Designing an antibody Fv against Nitrospinota glutaredoxin

The surface that the binder covered on this glutaredoxin was made largely of loops, with a helical stretch and parts of neighboring strands. It mixed acidic side chains with aromatic and aliphatic ones. Every structure here was a model, and every gain, loss or unchanged result was estimated by computation, not measured.

Target sequence: MKSISLIYSSSCPNYKPTRQMLEEIGLAFIEINQDDLHEGCFGKNFSSPTVLVDNDIVIFGGETDSSEGACTTNLPDNEELRNLLSGLT

Starting Fv: VH: EVQLVQSGPEVKKPGASIKVSCRASGYTFTRFMITWVRQAPGQGLEWMGWINSYNGKTNSAQKFQGRVTMTTDTSTSTAYMEVRSLRSDDTAVYYCARFGGGLTGDELDDYWGQGTLVTVSS VL: DIVMTQSPLSLPVTLGQPASISCRSSRGLDTSNGINHLNWFQQRPGQSPRRLIHNASNRDSGVPDRFSGSGSRTDFTLKISRVEAEDVGVYYCMQTKSSPYTFGQGTKVEIK

This is the structural model for those sequences.
Amino acid sequence: MKSISLIYSSSCPNYKPTRQMLEEIGLAFIEINQDDLHEGCFGKNFSSPTVLVDNDIVIFGGETDSSEGACTTNLPDNEELRNLLSGLT
Amino acid sequence: EVQLVQSGPEVKKPGASIKVSCRASGYTFTRFMITWVRQAPGQGLEWMGWINSYNGKTNSAQKFQGRVTMTTDTSTSTAYMEVRSLRSDDTAVYYCARFGGGLTGDELDDYWGQGTLVTVSS
Amino acid sequence: DIVMTQSPLSLPVTLGQPASISCRSSRGLDTSNGINHLNWFQQRPGQSPRRLIHNASNRDSGVPDRFSGSGSRTDFTLKISRVEAEDVGVYYCMQTKSSPYTFGQGTKVEIK
Repeated sequence: MKSISLIYSSSCPNYKPTRQMLEEIGLAFIEINQDDLHEGCFGKNFSSPTVLVDNDIVIFGGETDSSEGACTTNLPDNEELRNLLSGLT
Repeated sequence: EVQLVQSGPEVKKPGASIKVSCRASGYTFTRFMITWVRQAPGQGLEWMGWINSYNGKTNSAQKFQGRVTMTTDTSTSTAYMEVRSLRSDDTAVYYCARFGGGLTGDELDDYWGQGTLVTVSS
Repeated sequence: DIVMTQSPLSLPVTLGQPASISCRSSRGLDTSNGINHLNWFQQRPGQSPRRLIHNASNRDSGVPDRFSGSGSRTDFTLKISRVEAEDVGVYYCMQTKSSPYTFGQGTKVEIK
């Protein structure tokens, strides 16, 4: 079964629409709060929000050179997110 | 079975350089950092730094900046740590470790290499 | 730099008796969600270190339940409820809250 991970920081509240969309789609996902990760933890390297499949495939977001306060721009809307996730069965 | 296997012991003269290798297996190398820790004979543990194996970003203790270079080779899943301008007080066992705290918070256990004794004497 | 101070530095213990090691940090190790980035390591004679406890109180896999960690912010304790011969070694606390990561001085546990 493929896994979905939502990586976020509370300093970038724009993750909240993404979380709501994942919930509405009904796909199970794991939340990874960057605020709880220690300095140097690999998960802090991602912009908030980032959605991964199988801890590898970036659906949107991605790694940045800055691990703090990096906010993802150009968030997908509900239809775009459904399309990006449509291969997950 | 995660394993970290380090290069063998070395004896060096002051002023020389040493490059210690740490070959990783049993996990996705690019999803964890590698931490370097040293221990002088009869002394405690000293954090040297970490390297992110995916993007090569490093962080190191101030006392080592300028003398220590940490690198990785993702094609061989190997981390390297080089100390230049060796002094007698650099004599220590050097450890590599994979601490928990991977990409998605799947941290449960740490894994350590066996240690590499580097002796600096004239 | 966050200074980690362990007490005692030497701890002779009788087999079967409890042991307690204190670790204090010069700054708080907690996040806003109450996670404390404090770790405990064991180093047996001649061996590599091994983490026993992460996030102040969570035992790593395979760590016997006689080991427990407690505390928050700046004050932390590792307890061994009943010391066994295999527990001989040096114990270190380590913070991973902020760079540079720092260890305590170590506490040598030995059987008297």

Numbering is sequential along each chain. Binder residues are marked heavy or light, and all others belong to the target.

1. The first round combined heavy M33E in CDR-H1 with heavy Y54P in CDR-H2. The starting Fv could not be placed reliably, so the old residues' contacts were unknown. The variant was a better predicted binder and became the best design so far. Heavy E33 hydrogen-bonded to target H38 and lay against G40, while heavy P54 rested on F42. A carboxylate suits a histidine partner, and a proline ring suits an aromatic one, but either change could have driven the gain.

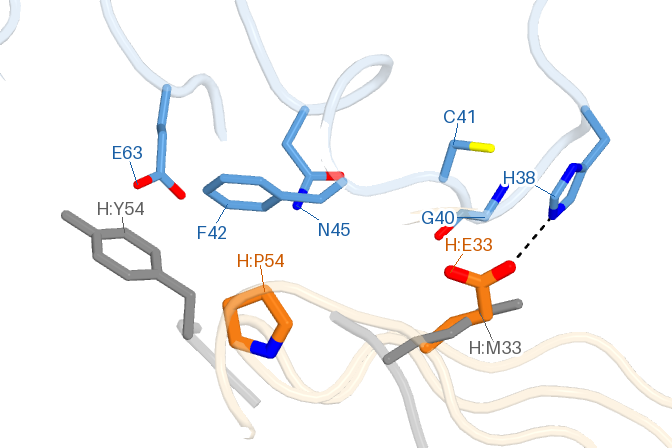
Heavy M33E and Y54P near target H38, G40 and F42, with old side chains in gray, new ones in orange and target residues in blue. Here and below, any dashes link polar atoms that lie close in one sampled model; only those that persist from model to model count as bonds in the text.

2. Heavy G101L and T104K altered CDR-H3, where the glycine had grazed target H38 and C41 and the threonine had leaned on I32. The pair was predicted to be severely damaging and was dropped. No dependable binding mode emerged. Leucine may have crowded the loop, or lysine's charge may have suited the isoleucine poorly.

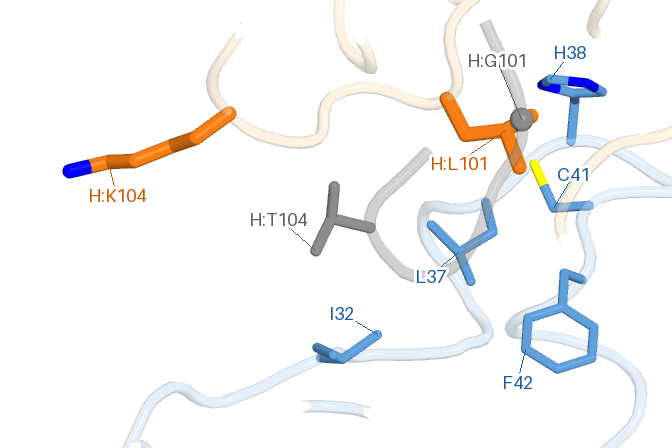
Heavy G101L and T104K, overlaid on the earlier pose, with target I32, H38 and C41.

3. Light N33Y replaced a CDR-L1 asparagine that touched and hydrogen-bonded to target D36, and light Y101D replaced a CDR-L3 tyrosine bonded to the backbone of E39. Together they were expected to reduce affinity sharply and were discarded. The model no longer settled on an orientation. Two hydrogen bonds were at risk, and the aspartate may also have been repelled by E39.

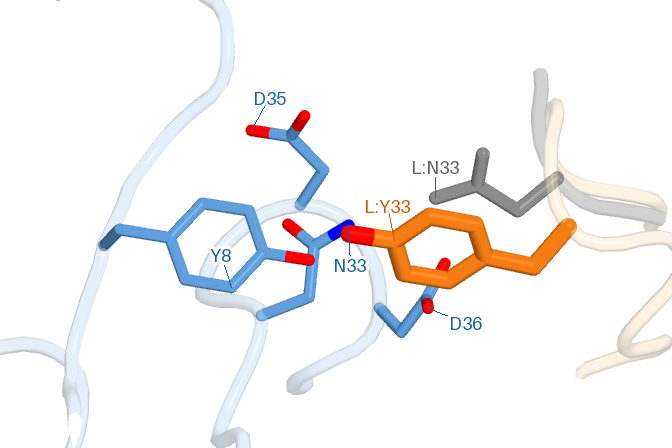
Light N33Y, overlaid on the earlier pose, near target D35 and D36.

4. Heavy R31F and E33L came next. The arginine had lain against target F42, hydrogen-bonded to the N55 backbone and formed a salt bridge with D56, while the glutamate had engaged H38 and G40. This was a far poorer predicted binder and was set aside. Its placement was uncertain, plausibly because neither hydrophobic side chain could supply the polar bonds.

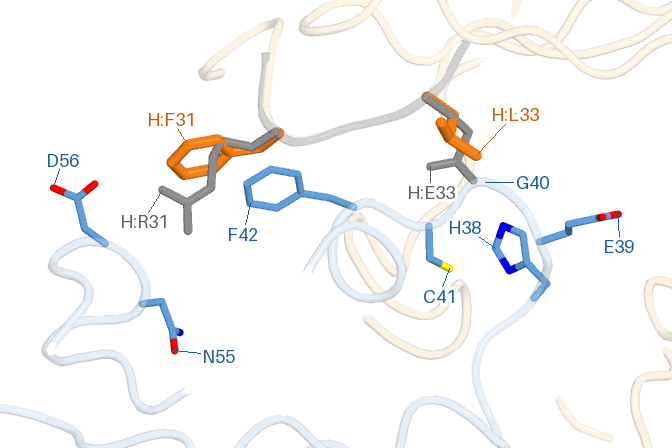
Heavy R31F and E33L, overlaid on the earlier pose, with target H38, F42, N55 and D56.

5. Heavy G102H changed a CDR-H3 glycine whose backbone hydrogen-bonded to that of target G43. It was predicted to destabilize the complex and was not kept. The histidine retained that bond and added both a backbone bond and packing with F42. However, heavy E33 lost its hydrogen bond to H38, and light S99 lost its bond to E39. Accommodating the ring probably shifted the binder, costing more than it gained locally.

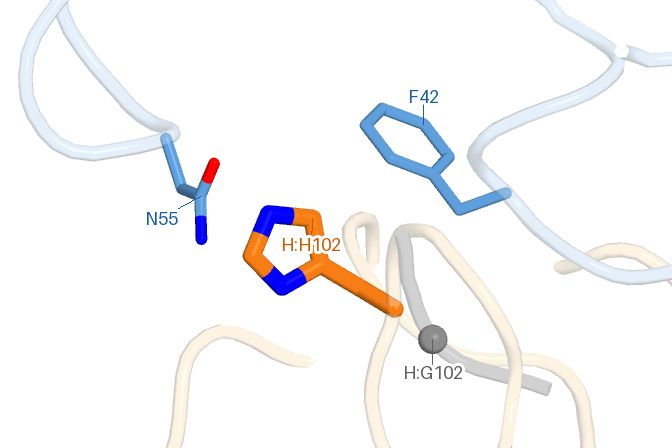
Heavy G102H beside target F42 and N55.

6. Heavy G101I and G102K replaced both the glycine skimming target H38 and C41 and the one bonded to G43. The expected affinity fell steeply, so both glycines stayed. No trustworthy pose remained. Two large side chains may have denied the loop its close approach or a backbone shape that glycine adopts easily.

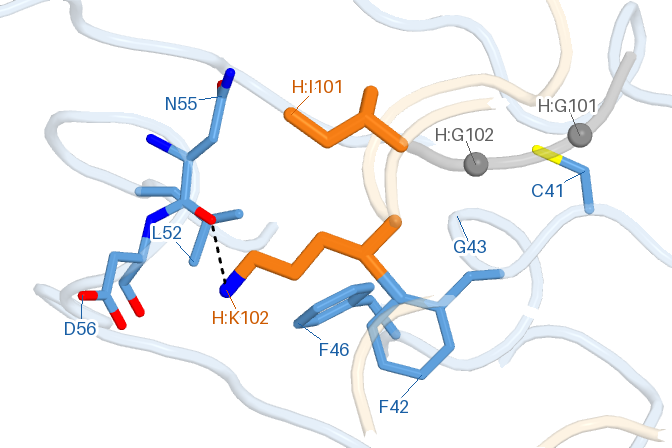
Heavy G101I and G102K near target C41, F42 and G43.

7. Heavy G101Q, at the light contact with target H38 and C41, was paired with light Y101K, at the hydrogen bond to the E39 backbone. The combination was predicted to be highly damaging and was abandoned. The binder could not be positioned with confidence. Lysine might seem a natural neighbor for E39, but any attraction apparently failed to offset the missing ring or the bulkier CDR-H3.

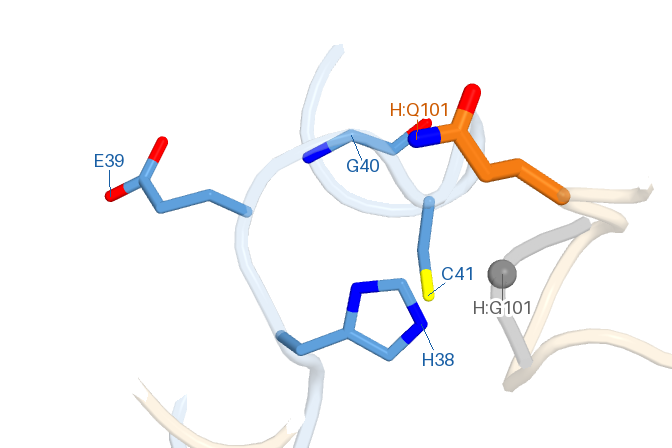
Heavy G101Q beside target H38, E39, G40 and C41.

8. This round tested heavy G100V and L103D in CDR-H3. The glycine had only brushed target H38, whereas the leucine had nestled among F42, F46, L52 and N55. The changes were predicted to destabilize the complex greatly and were rejected. The docking became indeterminate. Burying a carboxylate in a mostly hydrophobic site was a likely cost, though the valine may have contributed.

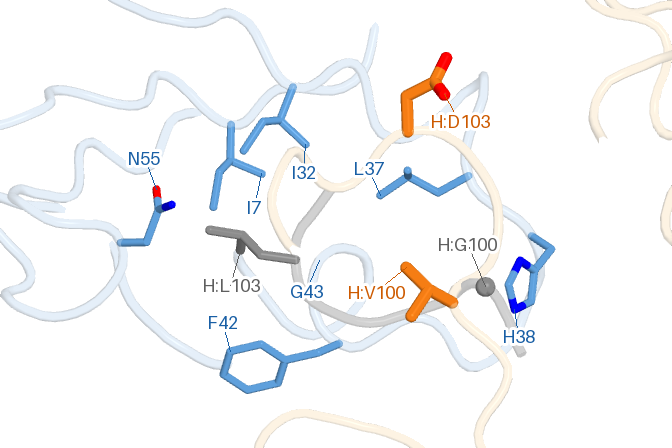
Heavy G100V and L103D, overlaid on the earlier pose, with target I32, H38, F42 and N55.

9. Light I35L changed a CDR-L1 residue resting on target D36, and light T96A changed a CDR-L3 residue in marginal contact with H38. The result was a much poorer predicted binder, which was not pursued. It had no well-defined pose, and the earlier contacts did not explain so large an effect from such modest changes.

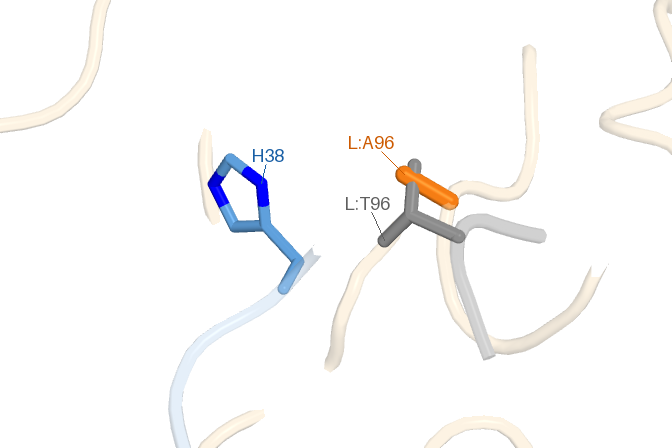
Light T96A near target H38.

10. Heavy T30R lengthened a CDR-H1 side chain that had scarcely reached target F42. It was predicted to be advantageous, and this variant became the best design so far. The arginine formed a salt bridge with E63, and heavy E33 gained packing against H38. The long, positive side chain probably helped by reaching an acid that threonine could not.

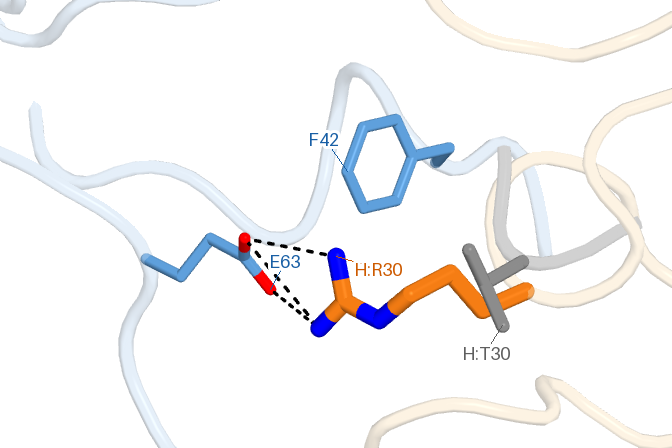
Heavy T30R with target F42 and E63.

11. Heavy R30N replaced the arginine paired with target E63, and heavy L103Y replaced the leucine now surrounded by I32, F42, F46, L52 and N55. The pair was expected to reduce affinity greatly and was dropped. No reliable complex was modelled. Asparagine could not form the salt bridge, and tyrosine may have been too large for the leucine's site.

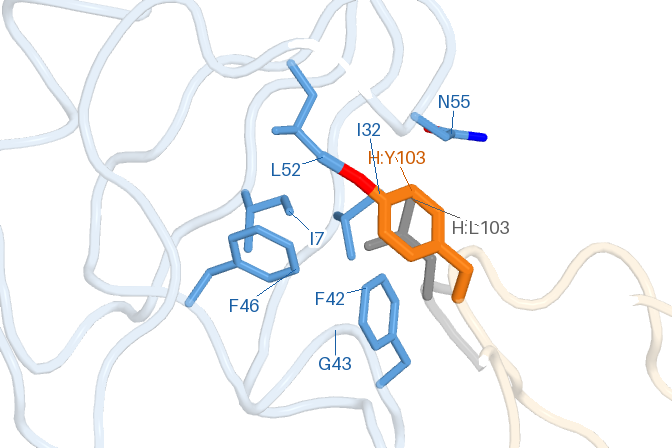
Heavy L103Y among target I32, F42, F46, L52 and N55.

12. Heavy G101T was combined with light Y101K. The glycine had lightly touched target H38 and C41, and the tyrosine now lay against H38 besides bonding to the E39 backbone. This too was a far poorer predicted binder and was discarded. Threonine packed against H38, and lysine kept the E39 bond but not the tyrosine's packing. Heavy E33 lost its packing with H38, and heavy G102 lost its backbone bonds to F42 and G43, suggesting that CDR-H3 had been displaced.

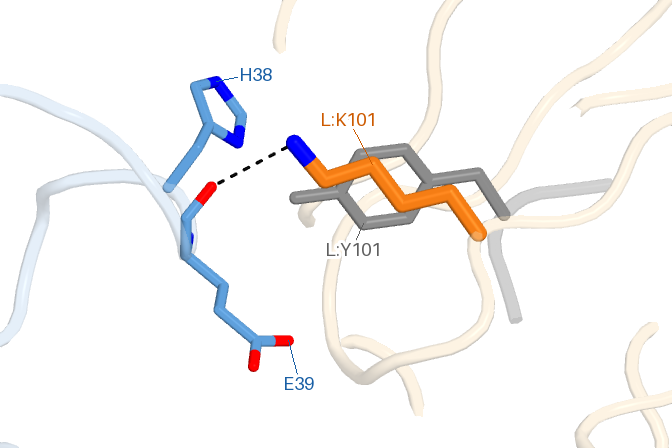
Light Y101K with target H38 and E39.

13. Heavy R31P, made alone, removed the arginine that engaged target F42, N55 and D56. It was predicted to be very damaging, so arginine remained. The pose became uncertain. Proline offers neither the charge nor the hydrogen-bond donors, and it may also have distorted CDR-H1. Like round 4, this suggested a need for arginine's polar contacts.

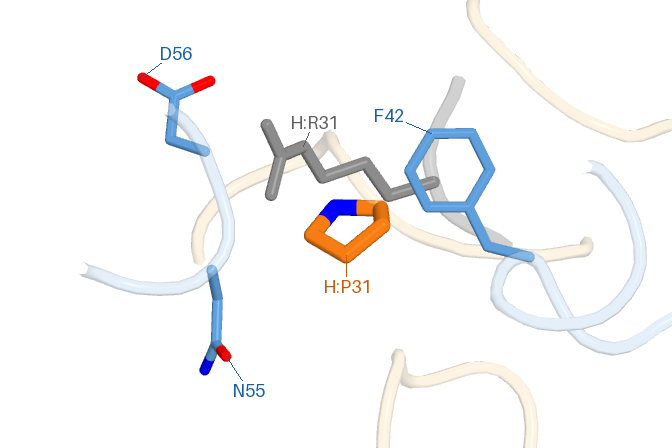
Heavy R31P near target F42, N55 and D56.

14. Heavy G101L and L103Y were tried together, replacing the glycine beside target H38 and C41 and the leucine in the hydrophobic site. They were predicted to destabilize the complex strongly and were not retained. The new leucine just reached C41, while tyrosine kept I32, F42 and F46 but traded L52 and N55 for I7 and G43. Heavy G102 lost both backbone bonds, and heavy T104 left I32. The added bulk probably pushed the loop out of register.

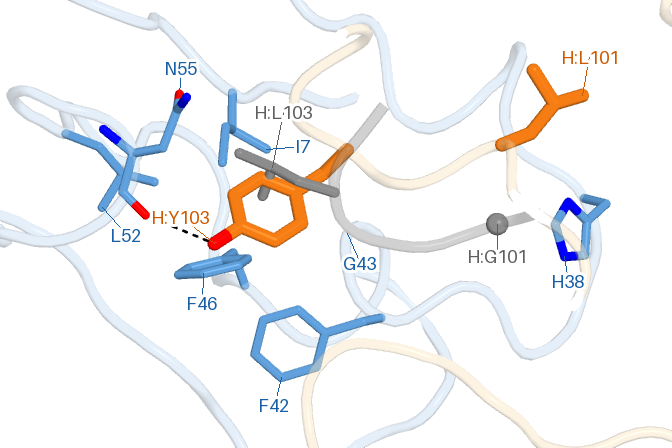
Heavy G101L and L103Y with target I7, H38, F42, G43 and F46.

15. Light T96S and S99D changed CDR-L3, where the threonine had grazed target H38 and the serine had hydrogen-bonded to E39. The pair was expected to enhance affinity and was kept. Light S96 made no consistent target contact, and light D99 hydrogen-bonded to H38. Heavy W50 gained a hydrogen bond and packing with H38, and heavy N55 bonded to target N45. Meanwhile, heavy E33 lost its packing with H38, and light T31 and I35 lost contacts with D36. Richer bonding around the histidine may have outweighed these losses, though neither change was tested alone.

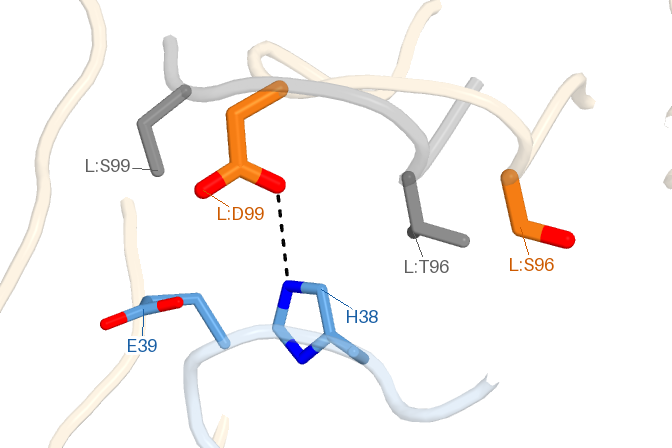
Light T96S and S99D near target H38 and E39.

The best design overall came from round 15 and carried heavy T30R, M33E and Y54P with light T96S and S99D. It was a far better predicted binder than the start, with a confidently modelled interface.

Final Fv: VH: EVQLVQSGPEVKKPGASIKVSCRASGYTFRRFEITWVRQAPGQGLEWMGWINSPNGKTNSAQKFQGRVTMTTDTSTSTAYMEVRSLRSDDTAVYYCARFGGGLTGDELDDYWGQGTLVTVSS VL: DIVMTQSPLSLPVTLGQPASISCRSSRGLDTSNGINHLNWFQQRPGQSPRRLIHNASNRDSGVPDRFSGSGSRTDFTLKISRVEAEDVGVYYCMQSKSDPYTFGQGTKVEIK

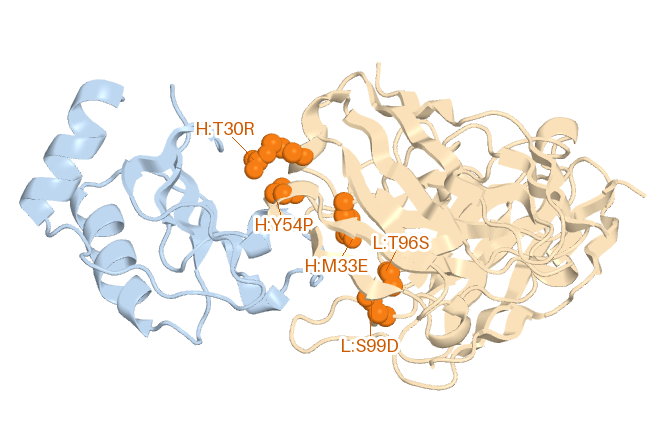
The whole final complex, with the target in pale blue, the binder in pale orange and side chains that differ from the start as orange spheres.

The predictions favored a binder that surrounded target H38 with hydrogen-bonding and aromatic partners: heavy E33 and W50, and light D99 and Y101. They favored positive side chains facing the target's acids, with heavy R30 at E63 and heavy R31 at D56. Heavy K57 likewise paired with E39, and heavy N52 and N55 bonded to target N45, although these positions were never varied.

The hydrophobic patch around target F42 was best served by heavy L103, flanked by heavy P54 against F42 and heavy T104 against I32. Glycines at heavy 100 to 102 appeared to let CDR-H3 lie close and bond backbone to backbone, though only heavy G102 was changed in isolation. The models argued against adding bulk to those glycines, putting a charge or a large ring at heavy 103, or giving up heavy R31 or light Y101, with the caution that most of this evidence came from paired changes.